Designing a nanobody against CTP synthetase

The target is CTP synthetase from Halobacteria.

Target sequence: MSEVIVAGGDPEEIGAALEAQGGTVRYAEGTANRSALEAAGIERADALVVTDAGLATSVTVALERNPDLRTVIYARESAPEFVRGQADHIVDPELLGPDTLAEELLR

Starting nanobody, numbered sequentially rather than by an antibody scheme: QLQLVESGGGLVQAGGSMRLSCAASGFTSILVSGWHRQAPGKQRELVAKIRDDVTYYDDSVKGRFTISRDNTKNTVYLQMNSLKVEDTAVYYCAALDKPGGRLYNYWGQGTQVTVSS

The two are predicted to dock like this:
């Protein structure tokens, strides 16, 4: 039973795809700052999916709270360079659709 | 050290053909390869992608463009036939790499394709 937090507006509907694969999805509100991540349950989550490249700092904040967290950037815009060493996955939705990504994440 | 380099762009007359190449150096586990394009003043859009032997094409290029991959050279091609002025754009190679199970998307710097009437 995997708990995944989704940040950003989720334009590709990765949240729905994760639920279809049996995951439990929570959403971090707004800018997905520390408070929003904590309210969504980041300390006990298995993964974080950031759907807006402009929110990439949420990866850093999330890892401070949960160092074992799997972290994903899932956005059409290029991820900032600073996050490429922190995120476990950086995926363009046009190359890999949400159903396939959800299968890869929840295996 | 990981690098995608496009080549083969240039000027071509409408109705002509052109083949773009994307050499992937340093990659060992490419899962998906793709071509995007960005015309002046427009958003970047997916043109074609290939995973294993399964291909996808944008409707605007179906029947005219063909994506292929040569795994021995770690190179992806885009064969563009029956070119139209609206195909004018910077074409970018993209790859989704999966080393050790981590999915990482990379972009090339782009190659200009200009189709003149």
């Amino acid at each position: 039973m995997s708990e995944v937090i989704v940040a950003g507006g989720d334009p590709e509907e990765i949240g729905a795809a994760l639920e279809a694969q049996g995951g439990t999805v929570r959403y971090a509100e707004g800018t997905a700052n520390r408070s929003a991540l904590e309210a969504a349950g980041i300390e006990r989550a298995d993964a974080l999916v950031v759907t807006d490249a402009g929110l990439a700092t949420s990866v850093t904040v999330a890892l401070e709270r949960n160092p074992d967290l799997r972290t994903v950037i899932y956005a059409r815009e290029s991820a900032p360079e600073f996050v490429r060493g922190q995120a476990d996955h950086i995926v363009d939705p046009e190359l890999l659709g949400p159903d396939t990504l959800a299968e890869e994440l929840l295996r | 050290q990981l690098q995608l380099v496009e080549s083969g762009g240039g000027l071509v007359q409408a109705g002509g053909s052109m083949r773009l190449s994307c050499a992937a150096s340093g990659f060992t586990s490419i899962l998906v390869s793709g071509w995007h394009r960005q015309a002046p003043g427009k958003q970047r859009e997916l043109v074609a992608k290939i995973r294993d032997d399964v291909t996808y094409y944008d409707d605007s290029v179906k029947g005219r463009f063909t994506i292929s991959r040569d795994n021995t050279k770690n190179t992806v091609y885009l064969q563009m036939n029956s070119l139209k002025v609206e195909d004018t754009a910077v074409y970018y190679c993209a790859a989704l790499d999966k080393p050790g199970g981590r999915l990482y998307n990379y972009w090339g710097q782009g190659t200009q394709v200009t189709v003149s009437s």

Every structure and binding outcome here comes from computational prediction, not from measurement.

With the starting nanobody as the reference, what does G34D+L96F+Y106T do? Computed binding goes down sharply. In the reference, binder G34 in CDR1 just reaches target L95, binder L96 in CDR3 rests against target V91 and L96, and binder Y106 grazes target R84. The variant cannot be placed reliably. A charge and a larger ring may suit this hydrophobic patch poorly, but the three mutations cannot be judged separately.

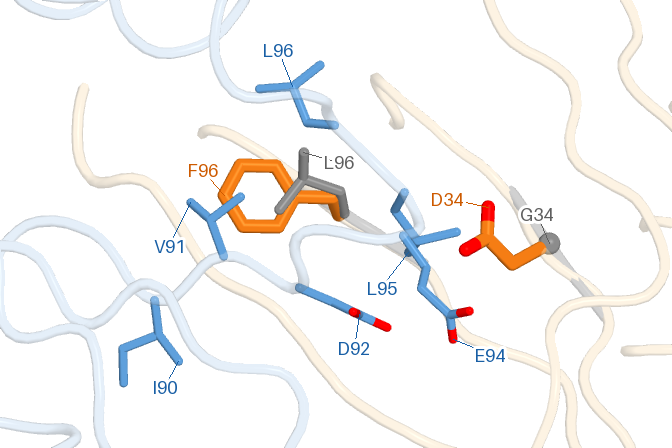
L96F and G34D laid onto the reference pose near target V91, L95 and L96, with old side chains gray, new ones orange and target residues blue. Only one of the repeated predictions is pictured each time, with dashes for its possible hydrogen bonds; only those that persist from model to model count as bonds in the text.

How about R51Q+Y104K, in CDR2 and CDR3? This pair is predicted to be helpful and becomes the reference. Binder R51 only brushes target L96, T100 and E104, and glutamine makes no lasting contact. At binder position 104, lysine gives up much of the tyrosine's packing, yet still lies against target I90 and hydrogen bonds to the backbone of target R84 and A87. The ring appears dispensable, though either mutation could supply the gain.

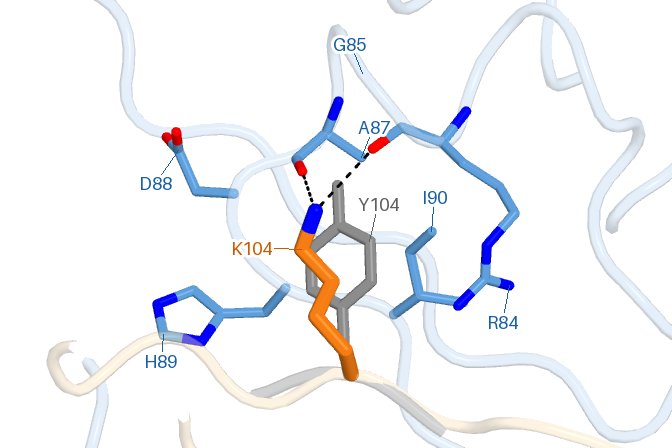
Y104K beside target R84, A87 and I90.

What happens with G101Y+Y106G, which adds one tyrosine to CDR3 and removes another? Predicted affinity is much lower. The new tyrosine hardly reaches target H89, just like the glycine before it. Meanwhile, the packing of binder Y106 against target R84 disappears, as does the backbone hydrogen bond from binder N105 to that arginine. Lost support around target R84 is a plausible cause.

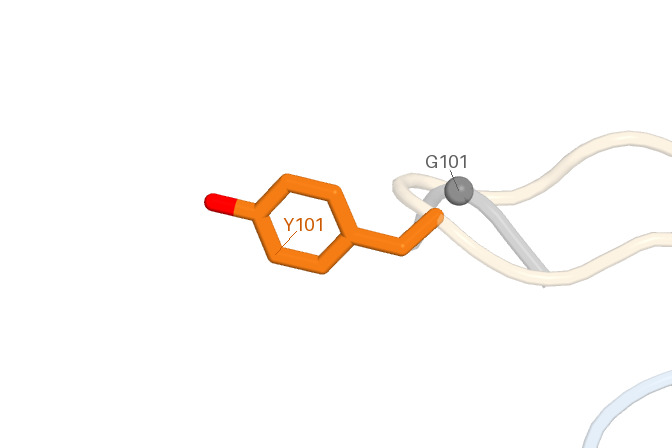
G101Y, with no target residue near enough to be drawn.

Where does R102T+L103I take the design? It is inferior by the score. Threonine still touches target D88 but cannot form the arginine's salt bridge with it. Isoleucine preserves the backbone hydrogen bonds to the target strand at H89 and I90, while its packing shifts from target H89 and V91 to V91 and E104. Binder L96 also gains contact with target L95, which apparently does not make up for the losses.

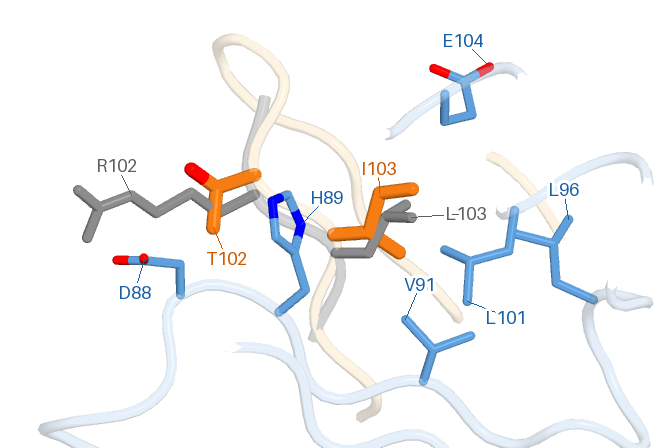
L103I and R102T near target D88, H89, V91 and E104.

What if two lysines are replaced, with K49Y+K104M? The result is computed to be strongly unfavorable. In the reference, binder K49 in CDR2 hydrogen bonds to the backbone of target E94 and L95, and binder K104 does the same at target R84 and A87. Lysine's amino group suits such exposed loop carbonyls. Removing both may release two anchors, although the variant has no trustworthy pose in which to check.

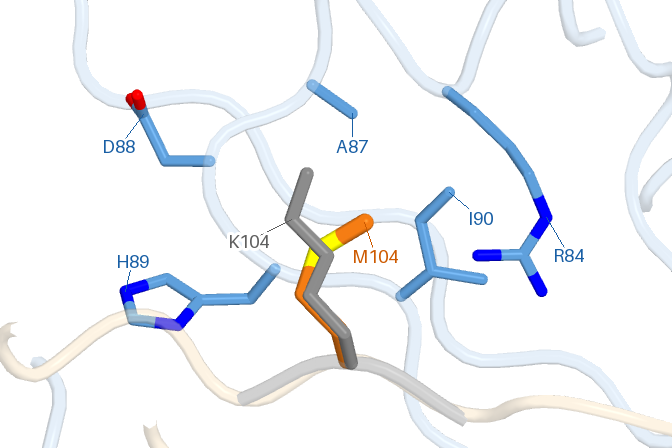
K104M next to target R84, A87 and I90.

And how does G101Q+K104V compare? It is predicted to be harmless, with no clear gain, so the reference stays. Glutamine, like glycine, only skims target H89. Valine loses the lysine's hydrogen bonds and scarcely meets target R84 and I90. Elsewhere, binder R102 gains a bond to the backbone of target R84, perhaps compensating, while binder N105 loses one to target D92. Since K104 can be replaced here, suspicion in the previous step shifts toward K49Y.

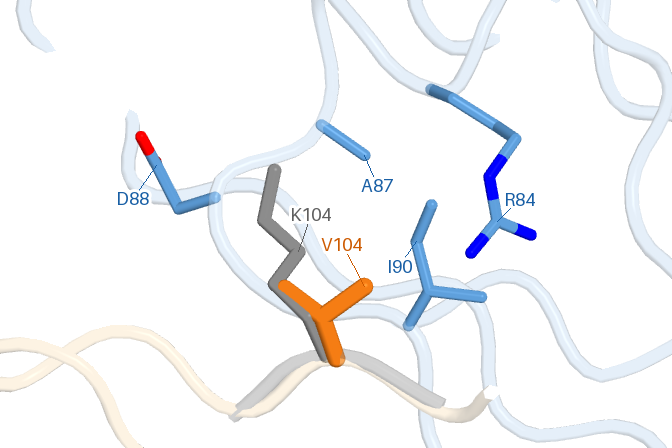
K104V with target R84, A87, D88 and I90.

What comes of V32I+R102L, in CDR1 and CDR3? Computed binding falls a long way. Isoleucine extends the valine's packing from target L95 to target L96 as well. Leucine, however, loses the salt bridge to target D88 and merely grazes target H89. Binder H36 also loses its hydrogen bond to target E94, and binder K104 lets go of target R84 and I90. The extra hydrophobic contact seems a poor exchange for this wider loosening.

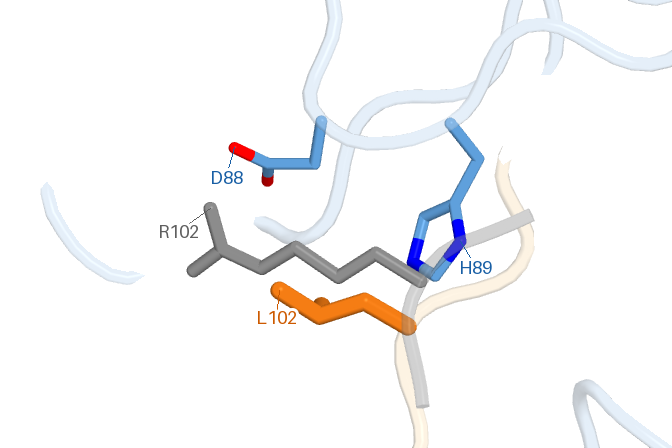
R102L beside target D88 and H89.

How does the design respond to L103I+N105R? The pair is predicted to be very harmful, and no dependable pose emerges. In the reference, both positions pair their backbones with target I90, and binder N105 also bonds to target R84 and D92. L103I kept its strand pairing in an earlier step, so the long, charged arginine is the likelier disruption, though it is not tested alone.

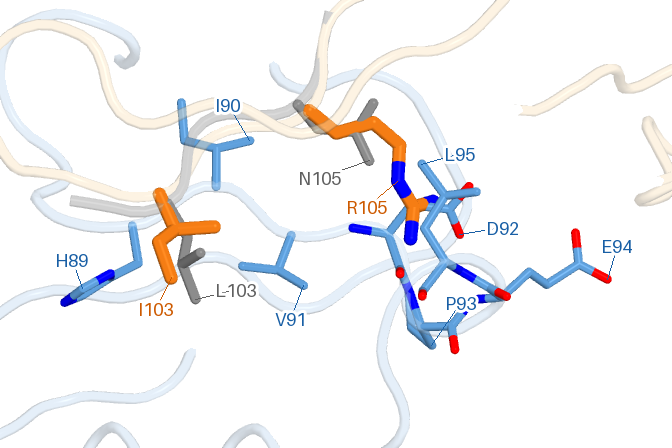
L103I and N105R laid onto the reference pose along target H89, I90, V91 and D92.

What about G101Q+N105T? Predicted affinity is higher, and both mutations join the reference. Threonine keeps the asparagine's hydrogen bonds and adds one to the backbone of target I90, although packing against target D92 and the bond from binder H36 to that residue are lost. Glutamine only brushes target H89 and E104. A short hydroxyl side chain can reach the edge of a neighboring strand, which makes N105T the more plausible contributor.

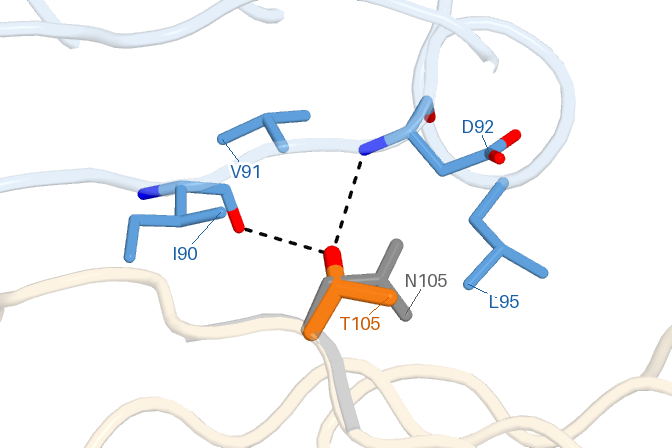
N105T near target I90, V91 and D92.

What is the effect of G34E+L96F+Y106F on this reference? The variant is far inferior by the score and cannot be positioned with confidence. As in the first step, an acid replaces the glycine beside target L95, and a ring replaces the leucine against target V91 and L96. Keeping an aromatic residue at binder position 106 brings no rescue, which points toward the other two mutations.

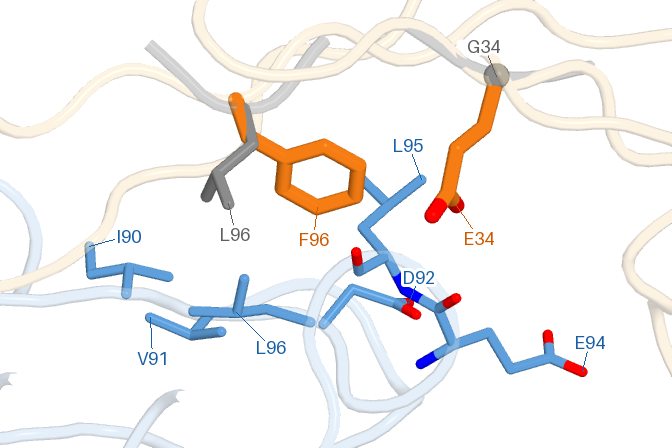
L96F and G34E laid onto the reference pose near target V91, E94, L95 and L96.

How does G34Y+R102L fare? It is computed to be highly unfavorable. Tyrosine adds bulk where glycine just reaches target L95, and leucine removes the charge that pairs with target D88. With no credible pose for the variant, crowding and a missing salt bridge remain inferences from the reference.

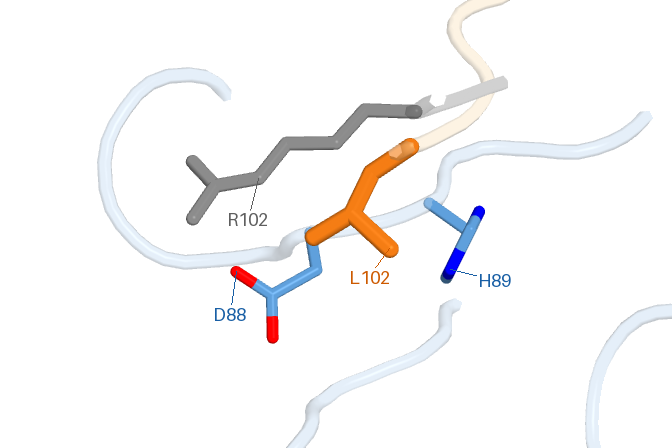
R102L laid onto the reference pose beside target D88 and H89.

What if that leucine comes with a return to asparagine, in R102L+T105N? Computed binding goes down. Leucine lies against target D88 without a salt bridge, and asparagine keeps the backbone pairing with target I90 but lacks threonine's additional bond. Binder H36 regains its bond to target D92, while binder K98 comes close to the like charge of target R107. Both mutations remove a polar contact, so both may contribute.

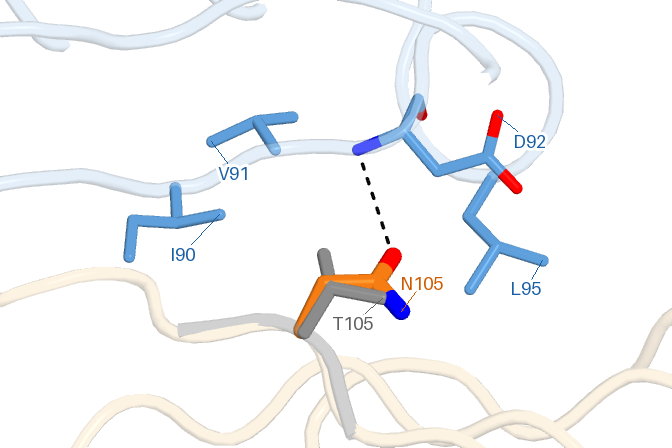
T105N with target I90, V91, D92 and L95.

What follows when G34H+L96G adds a side chain at one position and removes it at another? Predicted affinity is far lower, and the binding pose becomes uncertain. Glycine cannot supply the leucine's packing against target V91 and L96, and histidine near target L95 apparently offers no substitute. Every variant at binder position 34 has fared badly, though always in company with other mutations.

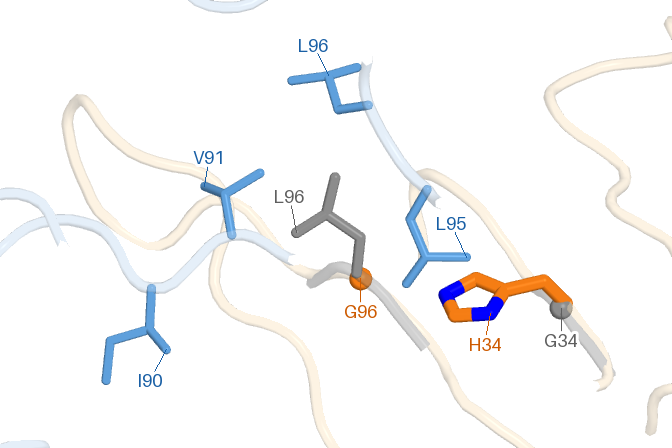
L96G and G34H laid onto the reference pose near target V91, L95 and L96.

Where do the three CDR3 mutations D97E+R102G+T105N lead? They are predicted to be very harmful. Neither acid at binder position 97 holds a contact with the target. Glycine loses the packing and salt bridge at target D88, and asparagine again lacks the extra bond to target I90. These losses fit the direction of the result, but the contacts do not clearly explain its size.

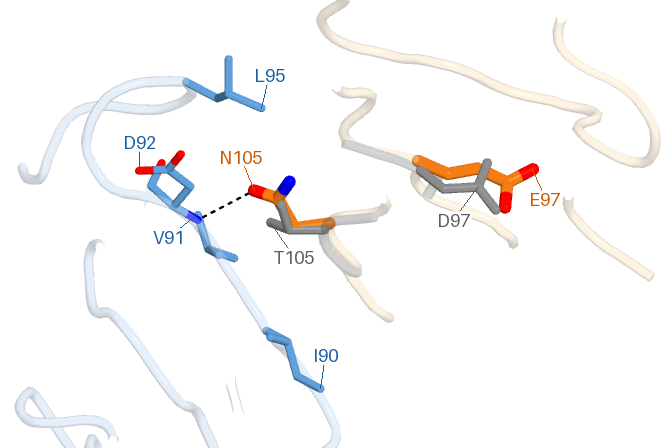
T105N and D97E, shown with target I90, V91 and D92.

And R102G+L103F+T105S? This variant is inferior by the score. The salt bridge to target D88 is gone again, but serine retains threonine's hydrogen bonds, and phenylalanine lies against target V91, L96 and E104 while leaving the side of target H89. Nearby contacts rearrange, with binder L96 trading target V91 for L95. The retained hydroxyl may help explain why the drop is smaller than in the previous step.

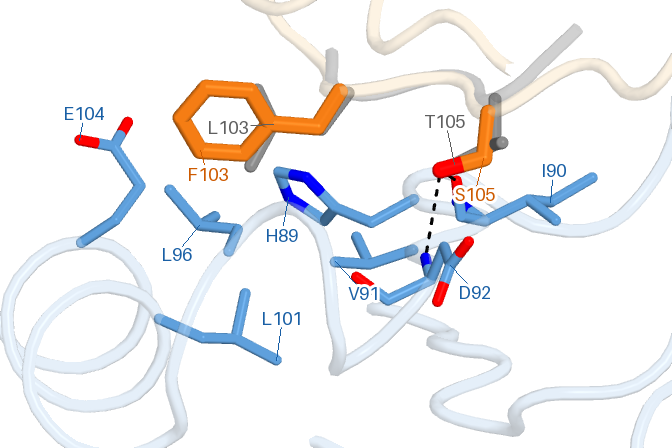
L103F and T105S near target H89, I90, V91, D92 and E104.

What does L103W+Y106E bring? Computed binding goes down steeply. Glutamate forms a salt bridge with target R84, which the tyrosine only grazes. Tryptophan keeps the backbone bonds, but sits against target H89 and E104 and loses target V91, while binder R44 loses a hydrogen bond to target S78. The large ring may fit the strand poorly, and a new salt bridge clearly does not guarantee a better prediction.

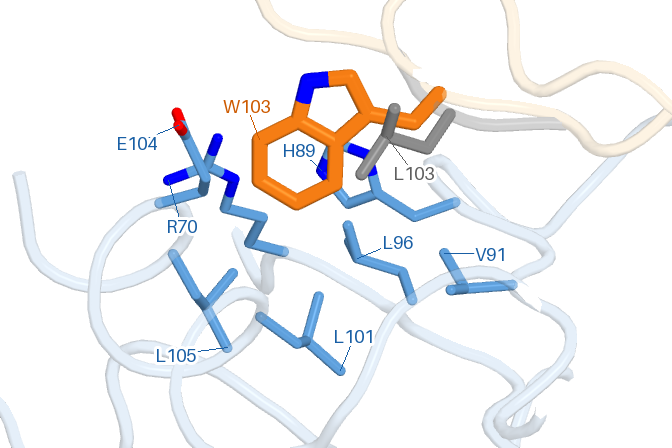
L103W among target H89, V91, L96 and E104.

How does the tryptophan do in another pairing, K49V+L103W? The combination is computed to be very unfavorable and yields no reliable pose. Valine cannot reproduce the lysine's hydrogen bonds to the backbone of target E94 and L95. Since L103W still allowed a pose in the previous step, and both variants lacking binder K49 have none, that lysine is probably an anchor.

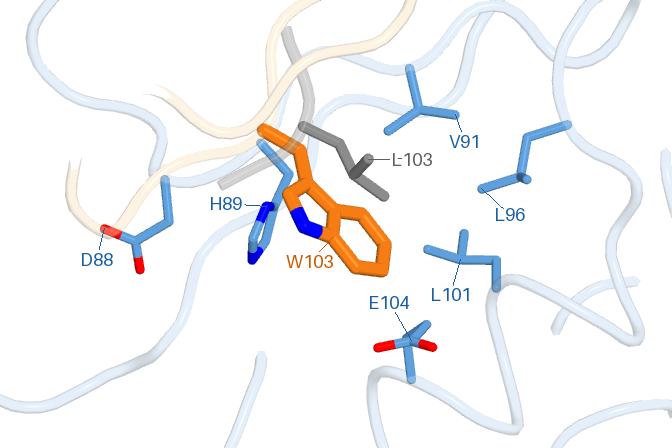
L103W with target D88, H89, V91 and E104.

What happens with S29N+P99A+Q101G, in CDR1 and CDR3? The variant is superior by the score and becomes the reference. Binder positions 29 and 99 have no persistent target contact before or after, and the restored glycine still skims target H89 while losing a faint touch on target E104. The contacts do not explain the gain, although a change in loop shape or flexibility is possible.

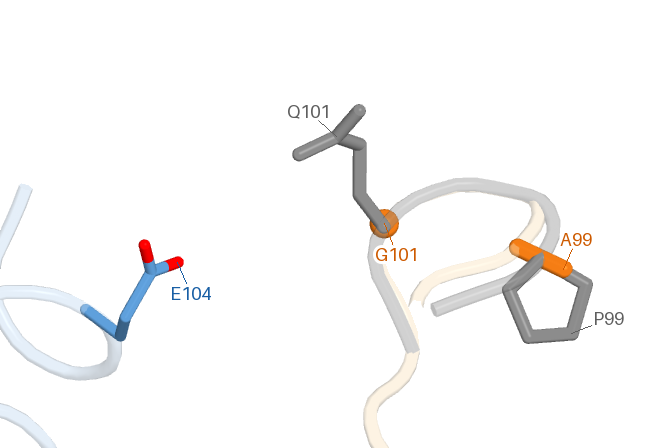
Q101G and P99A, shown with target E104.

This reference is the best design overall. It carries S29N+R51Q+P99A+Y104K+N105T, its interface is modelled with confidence, and its predicted affinity is much higher than that of the starting nanobody.

Final sequence: QLQLVESGGGLVQAGGSMRLSCAASGFTNILVSGWHRQAPGKQRELVAKIQDDVTYYDDSVKGRFTISRDNTKNTVYLQMNSLKVEDTAVYYCAALDKAGGRLKTYWGQGTQVTVSS

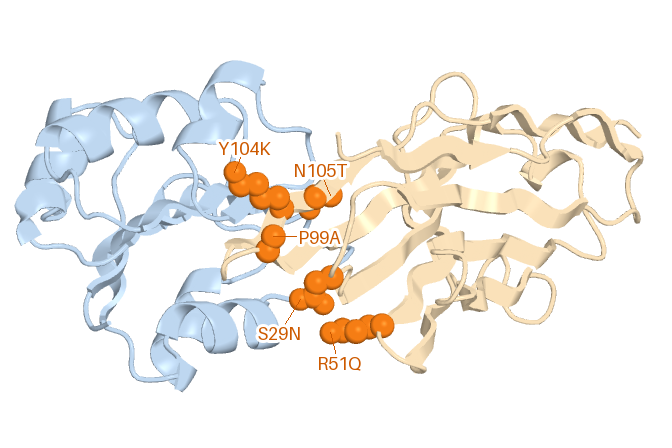
The whole final complex, with the target pale blue, the binder pale orange and side chains that differ from the start as orange spheres.

So what does this target want from a binder? The predictions favor a CDR3 that pairs its backbone with the target strand at H89 and I90, through binder positions 103 and 105. Along that stretch they favor arginine at 102 for the salt bridge to target D88, leucine at 103 to cover target H89 and V91, and threonine at 105, whose hydroxyl reaches the target backbone. Binder position 104 looks more permissive: lysine bonds to the backbone of target R84, but a valine variant does about as well.

Around this strand, the favored design keeps binder V32 and L96 against the hydrophobic patch of target V91, L95 and L96, with glycine at binder position 34. Binder K49 holds the backbone of target E94 and L95, binder H36 and L46 meet target E94, and binder K98 pairs with target E104. The predictions disfavor variants that remove binder K49 or R102, add a side chain at 34, replace binder L96 or Y106, or put tryptophan at 103 or arginine at 105. Because every step combines mutations, each of these preferences is an inference from the pattern across variants.